Engineer: The target is bacterial elongation factor Tu: MDDFSAYGLPHIKAEVNFLRTDDGGKNCPVRSGYRPNHLVKDDYLTSGTHQYLDKEWVYPGETACANIWFIMPEVYPHTMWPGRIFNLQEASRVVGTVKVLEVYEETLKAIP
The starting antibody Fv, numbered sequentially along each chain, is: VH: QVQLQQWGAGLLKPSETLSLTCAVYGGSLSGYLWSWIRQPPGKGLEWIGEITYSGSTFYNPSLKSRVTISVDTSKNQFSLKLSSVTAADTAVYYCARETYLRASWRIDNWGQGTLVTVSS VL: DVVMTQSPLSLPVTPGEPASISCRSSQSGYDIDVSGNFDWYLQKPGQSPQLLIYLVSNRASGVPDRFSGSGSGTDFTLKISRVEAEDVGVYYCMQSTYFPPTFGQGTKVEIK

A model of the two together, with the target as the first chain:
Amino acid sequence: MDDFSAYGLPHIKAEVNFLRTDDGGKNCPVRSGYRPNHLVKDDYLTSGTHQYLDKEWVYPGETACANIWFIMPEVYPHTMWPGRIFNLQEASRVVGTVKVLEVYEETLKAIP
Amino acid sequence: QVQLQQWGAGLLKPSETLSLTCAVYGGSLSGYLWSWIRQPPGKGLEWIGEITYSGSTFYNPSLKSRVTISVDTSKNQFSLKLSSVTAADTAVYYCARETYLRASWRIDNWGQGTLVTVSS
Amino acid sequence: DVVMTQSPLSLPVTPGEPASISCRSSQSGYDIDVSGNFDWYLQKPGQSPQLLIYLVSNRASGVPDRFSGSGSGTDFTLKISRVEAEDVGVYYCMQSTYFPPTFGQGTKVEIK
């Protein structure tokens, strides 16, 4: 389950912060393979798979470093840059945030 | 209406490579994910893997060392190869379209299925 | 992998009566929350599977309103308010909250 080498280079490396349960976040931890929604541009949610690099389970209120593969980078090109923050959601429910650390997928790189 | 039509050899010997092709009619490959799912006789469904229009692949870890999914955009087709088959790979194989809409993804169109039998 | 456990596995029905199928999600004996993306599929005799319900409770295009889905977290239910002869087949739940997507073992609905 933790072997993601067959998926190639991730699209981004990011810092993922989960809301505390008392702040409306999830009631349970997540593990690598989690496929939440990402608000990558105005009114556009997309799915992506997380590989957490520093924790097996990430609990509400915690932060983890993650590799992320998005399902359709060609649909939202030029949306990622280091330091960008966007919502992590399950449908309309905000469960956390993502802060972009590195962008590897050329299609996603912001144009200067 | 999108239609998926699939074909390939239905009878294999152990150690051969399973090879199936799926053609997409009434729609484009772009904007969707394209997947293979299998169903052993009398049993449930197992997701095999998926490919994007641009060629990025994700495979079920249980099969990843033996699976290759490819796309041919010029023919509006995608394909499955499964190497080193055994009797355990006997199943009906479905190609499918995965759609992301309203914050979820789902399998909204399936091919007709191809029974692949691996002789003992 | 996330294990999706359906109950019952066989469900003989009389047309006009209600039917209910449950699905639970777990990994390695622990409950795991798959409400972020959870579907129901129907495979009628001799046919390919077809999407019935997506994201727990949304009916796919063309699905009659006698079908409804509900649940959250780790427990999900599909209900048919009045079974019709055309509703026979095998019903599968599926989660895609965690990679890889996994199906339940199926519930065979048949006329008794």

Analyst: All structures here are computed, and each edit's effect is inferred from them rather than measured.

Engineer: How would VH F58L/Y100K change the interaction with the target?

Analyst: It is predicted to weaken it greatly. VH Tyr100 hydrogen-bonds to target Asn37 and the Leu45/Thr46 backbone, and packs against that strand and Ile71. Lysine makes no lasting contact. VH Leu58 keeps target Tyr7 but loses Trp69, and the VH Glu50 salt bridge to target Arg35 disappears. Either lost ring could be responsible.

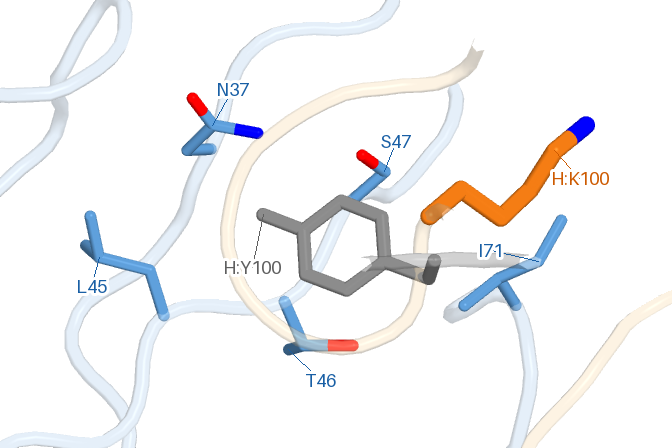
VH Y100K near target Asn37, Leu45 and Ile71, with the old side chain gray, the new one orange and target residues blue. Each close-up shows one of several predicted models, with close polar atoms joined by dashes; a bond that most other predictions lack is treated as absent in the text.

Engineer: Is the variant with VH Y32I and VL D33T going to bind worse?

Analyst: Yes, far worse in the model. VL Thr33 still touches target Cys28 but cannot make aspartate's salt bridge to Lys26. VH position 32 only grazes target Met72 before and after, so the lost charge is the likelier cause.

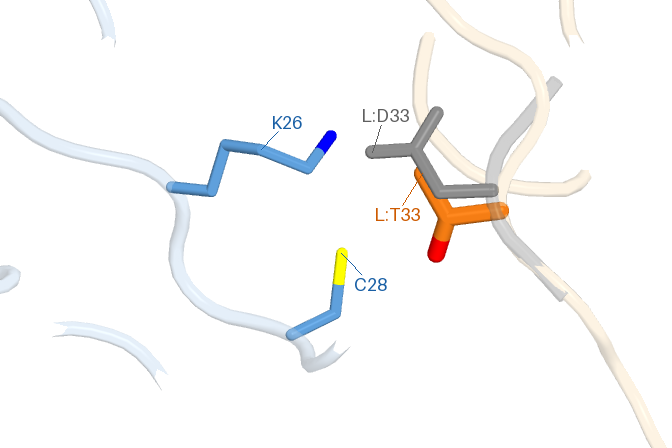
VL D33T beside target Lys26 and Cys28.

Engineer: Up, down or flat: how does VH Y32W affect binding?

Analyst: Flat, by prediction. Tryptophan brushes target Met72 just as tyrosine does, so the larger ring apparently finds nothing more to grip.

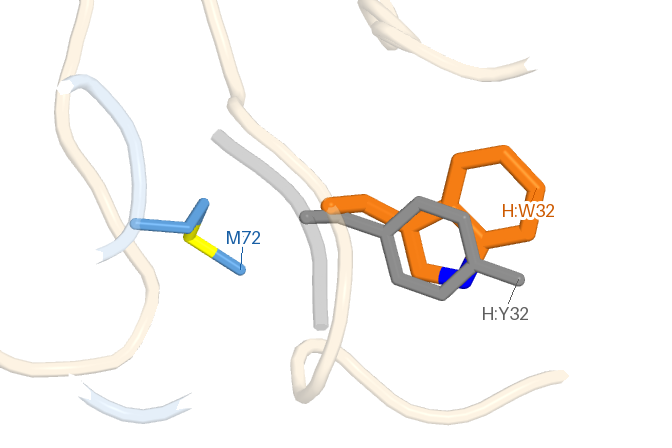
VH Y32W beside target Met72.

Engineer: Would you expect VL Y98H/F99Y to help engage the target?

Analyst: No, it should hinder engagement considerably. VL His98 keeps target Tyr34 but loses tyrosine's packing on Val30 and Arg31. VL Tyr99 hydrogen-bonds to target Tyr7 but gives up packing on Arg35. The new bond probably cannot repay the lost surface.

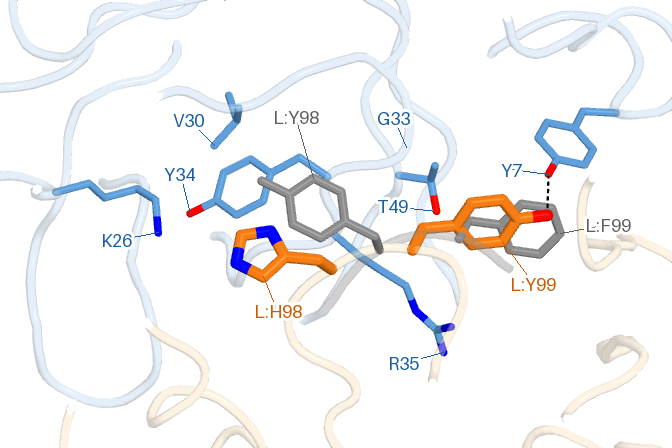
VL Y98H/F99Y near target Tyr7, Val30, Tyr34 and Arg35.

Engineer: Does VH L33E with VL D33S/F99W hurt or help?

Analyst: It hurts predicted binding badly. VH Glu33 gains a salt bridge to target Arg35 but loses Met72, while VL Trp99 keeps most of phenylalanine's contacts. VL Ser33 forfeits the bridge to target Lys26, a recurring suspect, though the edits can't be separated.

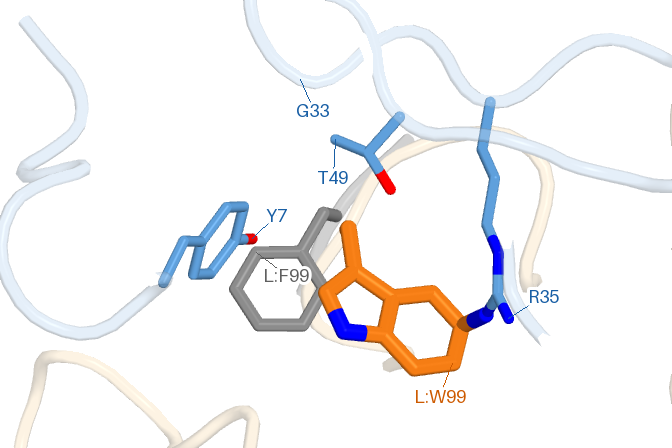
VL F99W near target Tyr7, Gly33 and Arg35.

Engineer: VH Y100F/R102D with VL Y30R would impair recognition. True?

Analyst: Not true; modelled recognition improves, and this becomes the template. VH Phe100 drops tyrosine's hydrogen bonds but still packs on target Leu45 and Thr46, suggesting those bonds are dispensable. VH 102 and VL 30 have no stable contact before or after, so the contacts don't explain the gain.

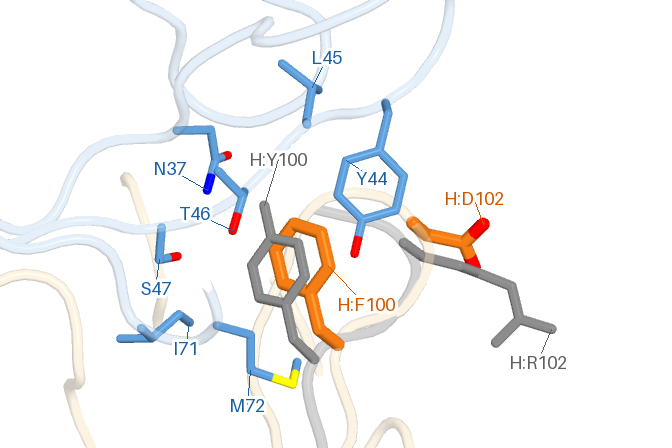
VH Y100F/R102D near target Asn37, Leu45 and Thr46.

Engineer: How would VL Y98E change the interaction?

Analyst: It would weaken it sharply, the model says. Glutamate forms a salt bridge with target Arg31 but abandons Tyr34, and VH Trp105 loses packing on target Ser47 and Ile71. This spot seems to need a broad ring more than a complementary charge.

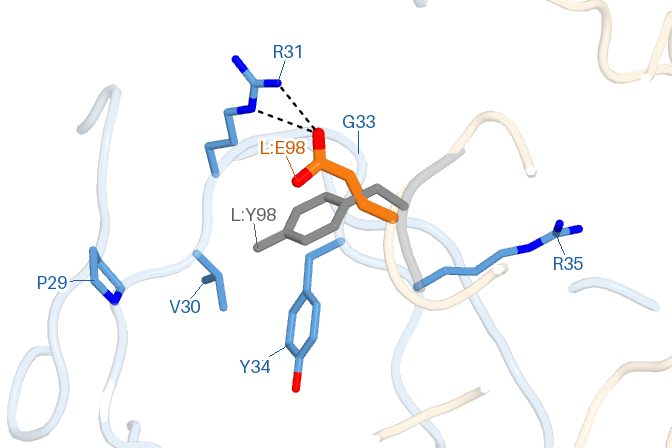
VL Y98E near target Arg31, Gly33 and Tyr34.

Engineer: Is the VL P101F variant going to bind worse?

Analyst: No, it is expected to bind better, and is the new template. Proline hardly reaches target Arg35, whereas phenylalanine packs against it, taking over from VL Phe99. Aromatic rings generally pair well with arginine, which may explain the gain. VH Phe100 also trades target Thr46 for Asn37.

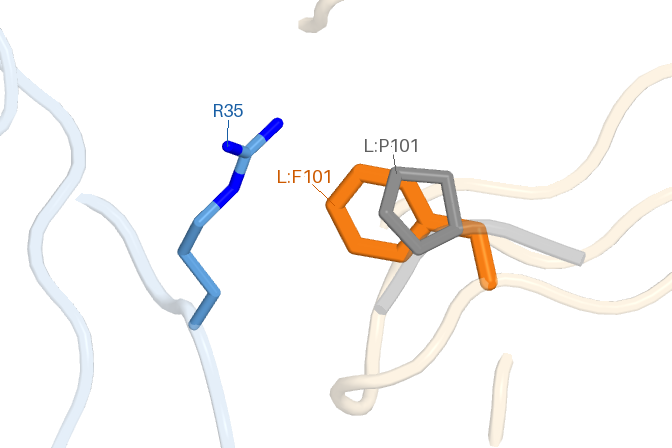
VL P101F beside target Arg35.

Engineer: Up, down or flat for VH S56R?

Analyst: Flat, as computed, so the template stays. Serine has no steady partner, while arginine packs on target His11 and Pro73, hydrogen-bonds to the Ile71 backbone and forms a salt bridge with Glu74. Why these contacts bring no benefit is unclear.

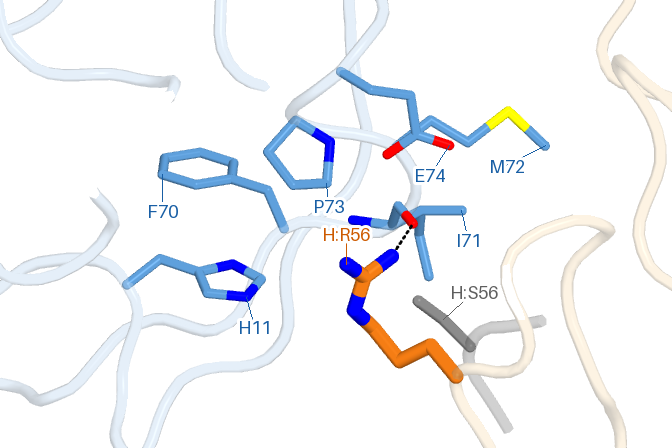
VH S56R near target His11, Ile71, Pro73 and Glu74.

Engineer: Would you expect VL Q27N/F99L to help?

Analyst: Yes, it should help, and both edits join the template. VL Asn27 keeps the hydrogen bond to target Arg31 and adds packing on Trp57. VL Leu99 preserves the backbone bond to target Gly33, loses the one to Arg31, and packs on Thr49 instead of Tyr7 and Gly33. A smaller hydrophobic side chain may fit better, but neither edit is isolated.

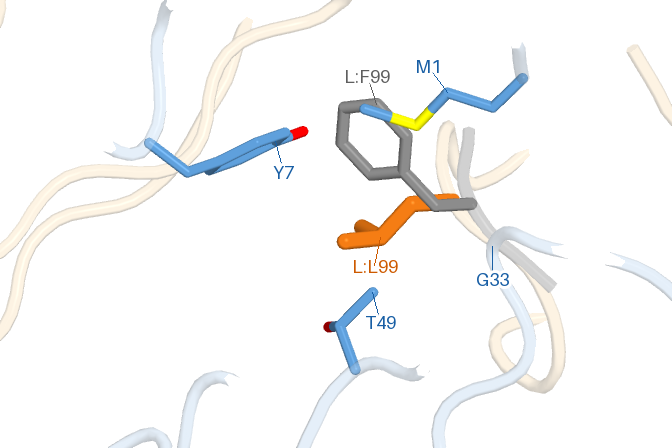
VL F99L near target Tyr7, Gly33 and Thr49.

Engineer: Does VH F100Y with VL I32L hurt or help?

Analyst: It hurts, according to the prediction. VH Tyr100 keeps target Leu45 but loses Asn37 and recovers none of its original hydrogen bonds. VH Trp105 also loses its bond to target Ser47. VL Leu32 packs on target Trp57 as isoleucine does, so the restored hydroxyl is the more plausible culprit.

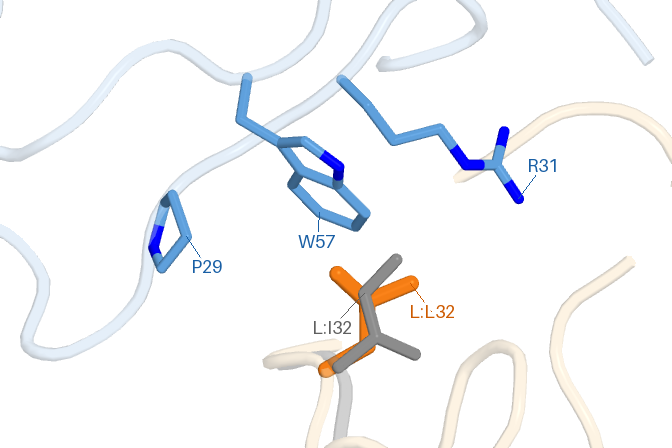
VL I32L near target Pro29, Arg31 and Trp57.

Engineer: VH L33R with VL N27Y would impair recognition. True?

Analyst: Not true; predicted recognition holds steady, and the template is unchanged. VH Arg33 swaps target Met72 for Ile71 and puts a positive charge near Arg35. VL Tyr27 keeps asparagine's contacts and adds packing on target Arg31. Repulsion and extra packing may cancel.

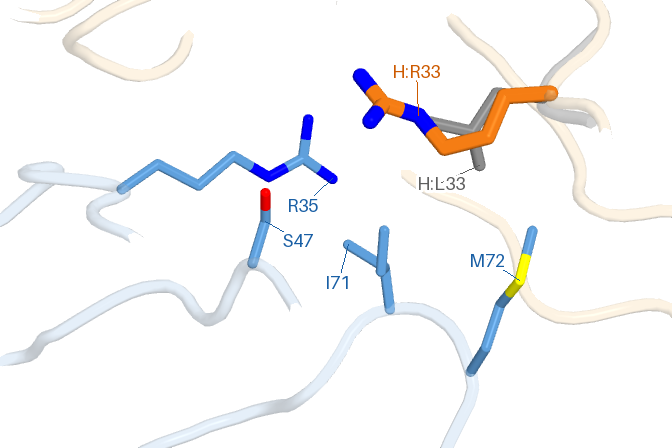
VH L33R near target Arg35, Ile71 and Met72.

Engineer: How would VH G31D change the interaction?

Analyst: It likely wouldn't, so it isn't kept. Both residues merely skim target Met72, which offers aspartate no charge to pair with. VH Leu33 loses its packing on that methionine at no evident cost.

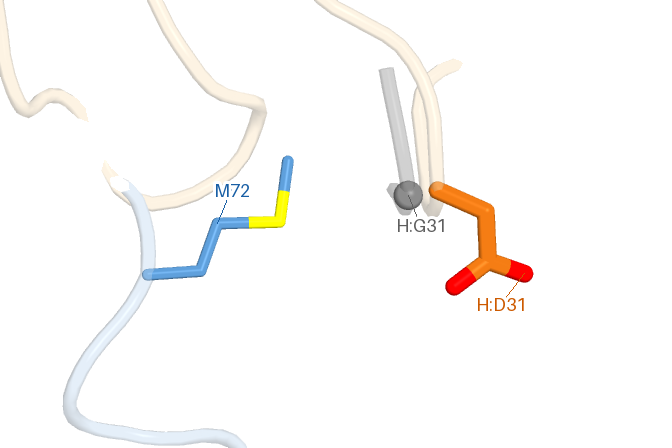
VH G31D beside target Met72.

Engineer: Is the variant with VH A103G/W105Y and VL F101P going to bind worse?

Analyst: No, about equally in the model, so the template stands. VH Gly103 loses target Ala91 but keeps its backbone bond to Asn37. VH Tyr105 retains tryptophan's hold on target Ser47 and Ile71 and adds Arg35, which VL Pro101 now packs on too. VH Phe100 also packs more widely. Together these may make up for removing VL Phe101.

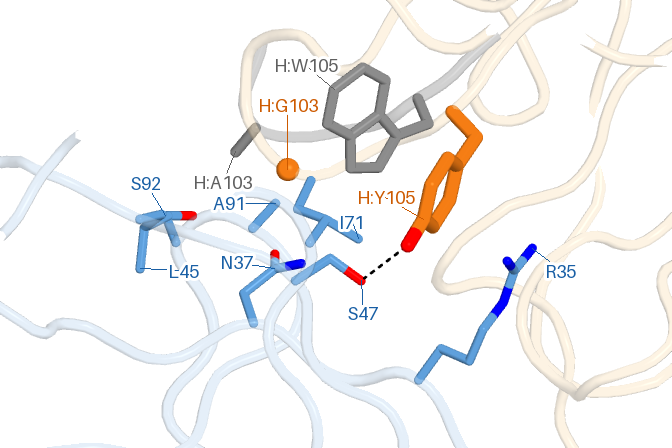
VH A103G/W105Y near target Arg35, Asn37, Ser47 and Ala91.

Engineer: Which design is best overall?

Analyst: The one with VH Y100F/R102D and VL Q27N/Y30R/F99L/P101F, predicted to bind far better than the start: VH: QVQLQQWGAGLLKPSETLSLTCAVYGGSLSGYLWSWIRQPPGKGLEWIGEITYSGSTFYNPSLKSRVTISVDTSKNQFSLKLSSVTAADTAVYYCARETFLDASWRIDNWGQGTLVTVSS VL: DVVMTQSPLSLPVTPGEPASISCRSSNSGRDIDVSGNFDWYLQKPGQSPQLLIYLVSNRASGVPDRFSGSGSGTDFTLKISRVEAEDVGVYYCMQSTYLPFTFGQGTKVEIK

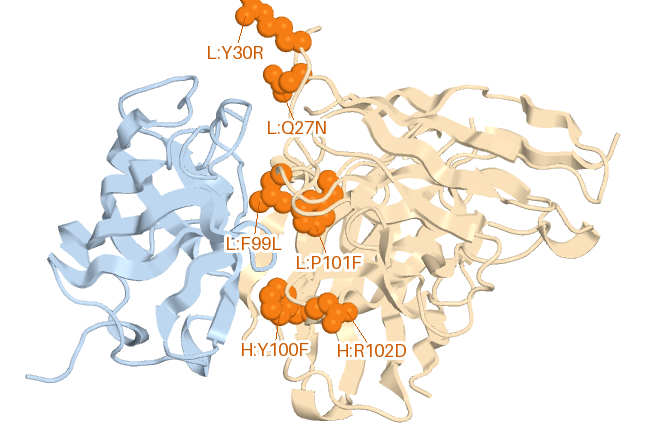
The whole final complex, with the target pale blue, the binder pale orange and side chains that differ from the start as orange spheres.

Engineer: What does this target want from a binder?

Analyst: The predictions favor packing around target Arg31, Tyr34 and Arg35, with tyrosine at VL 98, phenylalanine at VL 101, and backbone hydrogen bonds from VL 97 and 99 to target Arg35 and Gly33. They favor phenylalanine at VH 100 against target Asn37 and Leu45, and an aromatic hydrogen-bonding residue at VH 105 by target Ser47 and Ile71. The best design also has leucine at VL 99 and asparagine at VL 27, and pairs VL Asp33 with target Lys26 and VH Glu50 with target Arg35.

They argue against glutamate at VL 98 and, from combined edits, against lysine at VH 100 or losing the acid at VL 33. New salt bridges bring no predicted gain on their own, and neither do the single edits at the fringe near target Met72.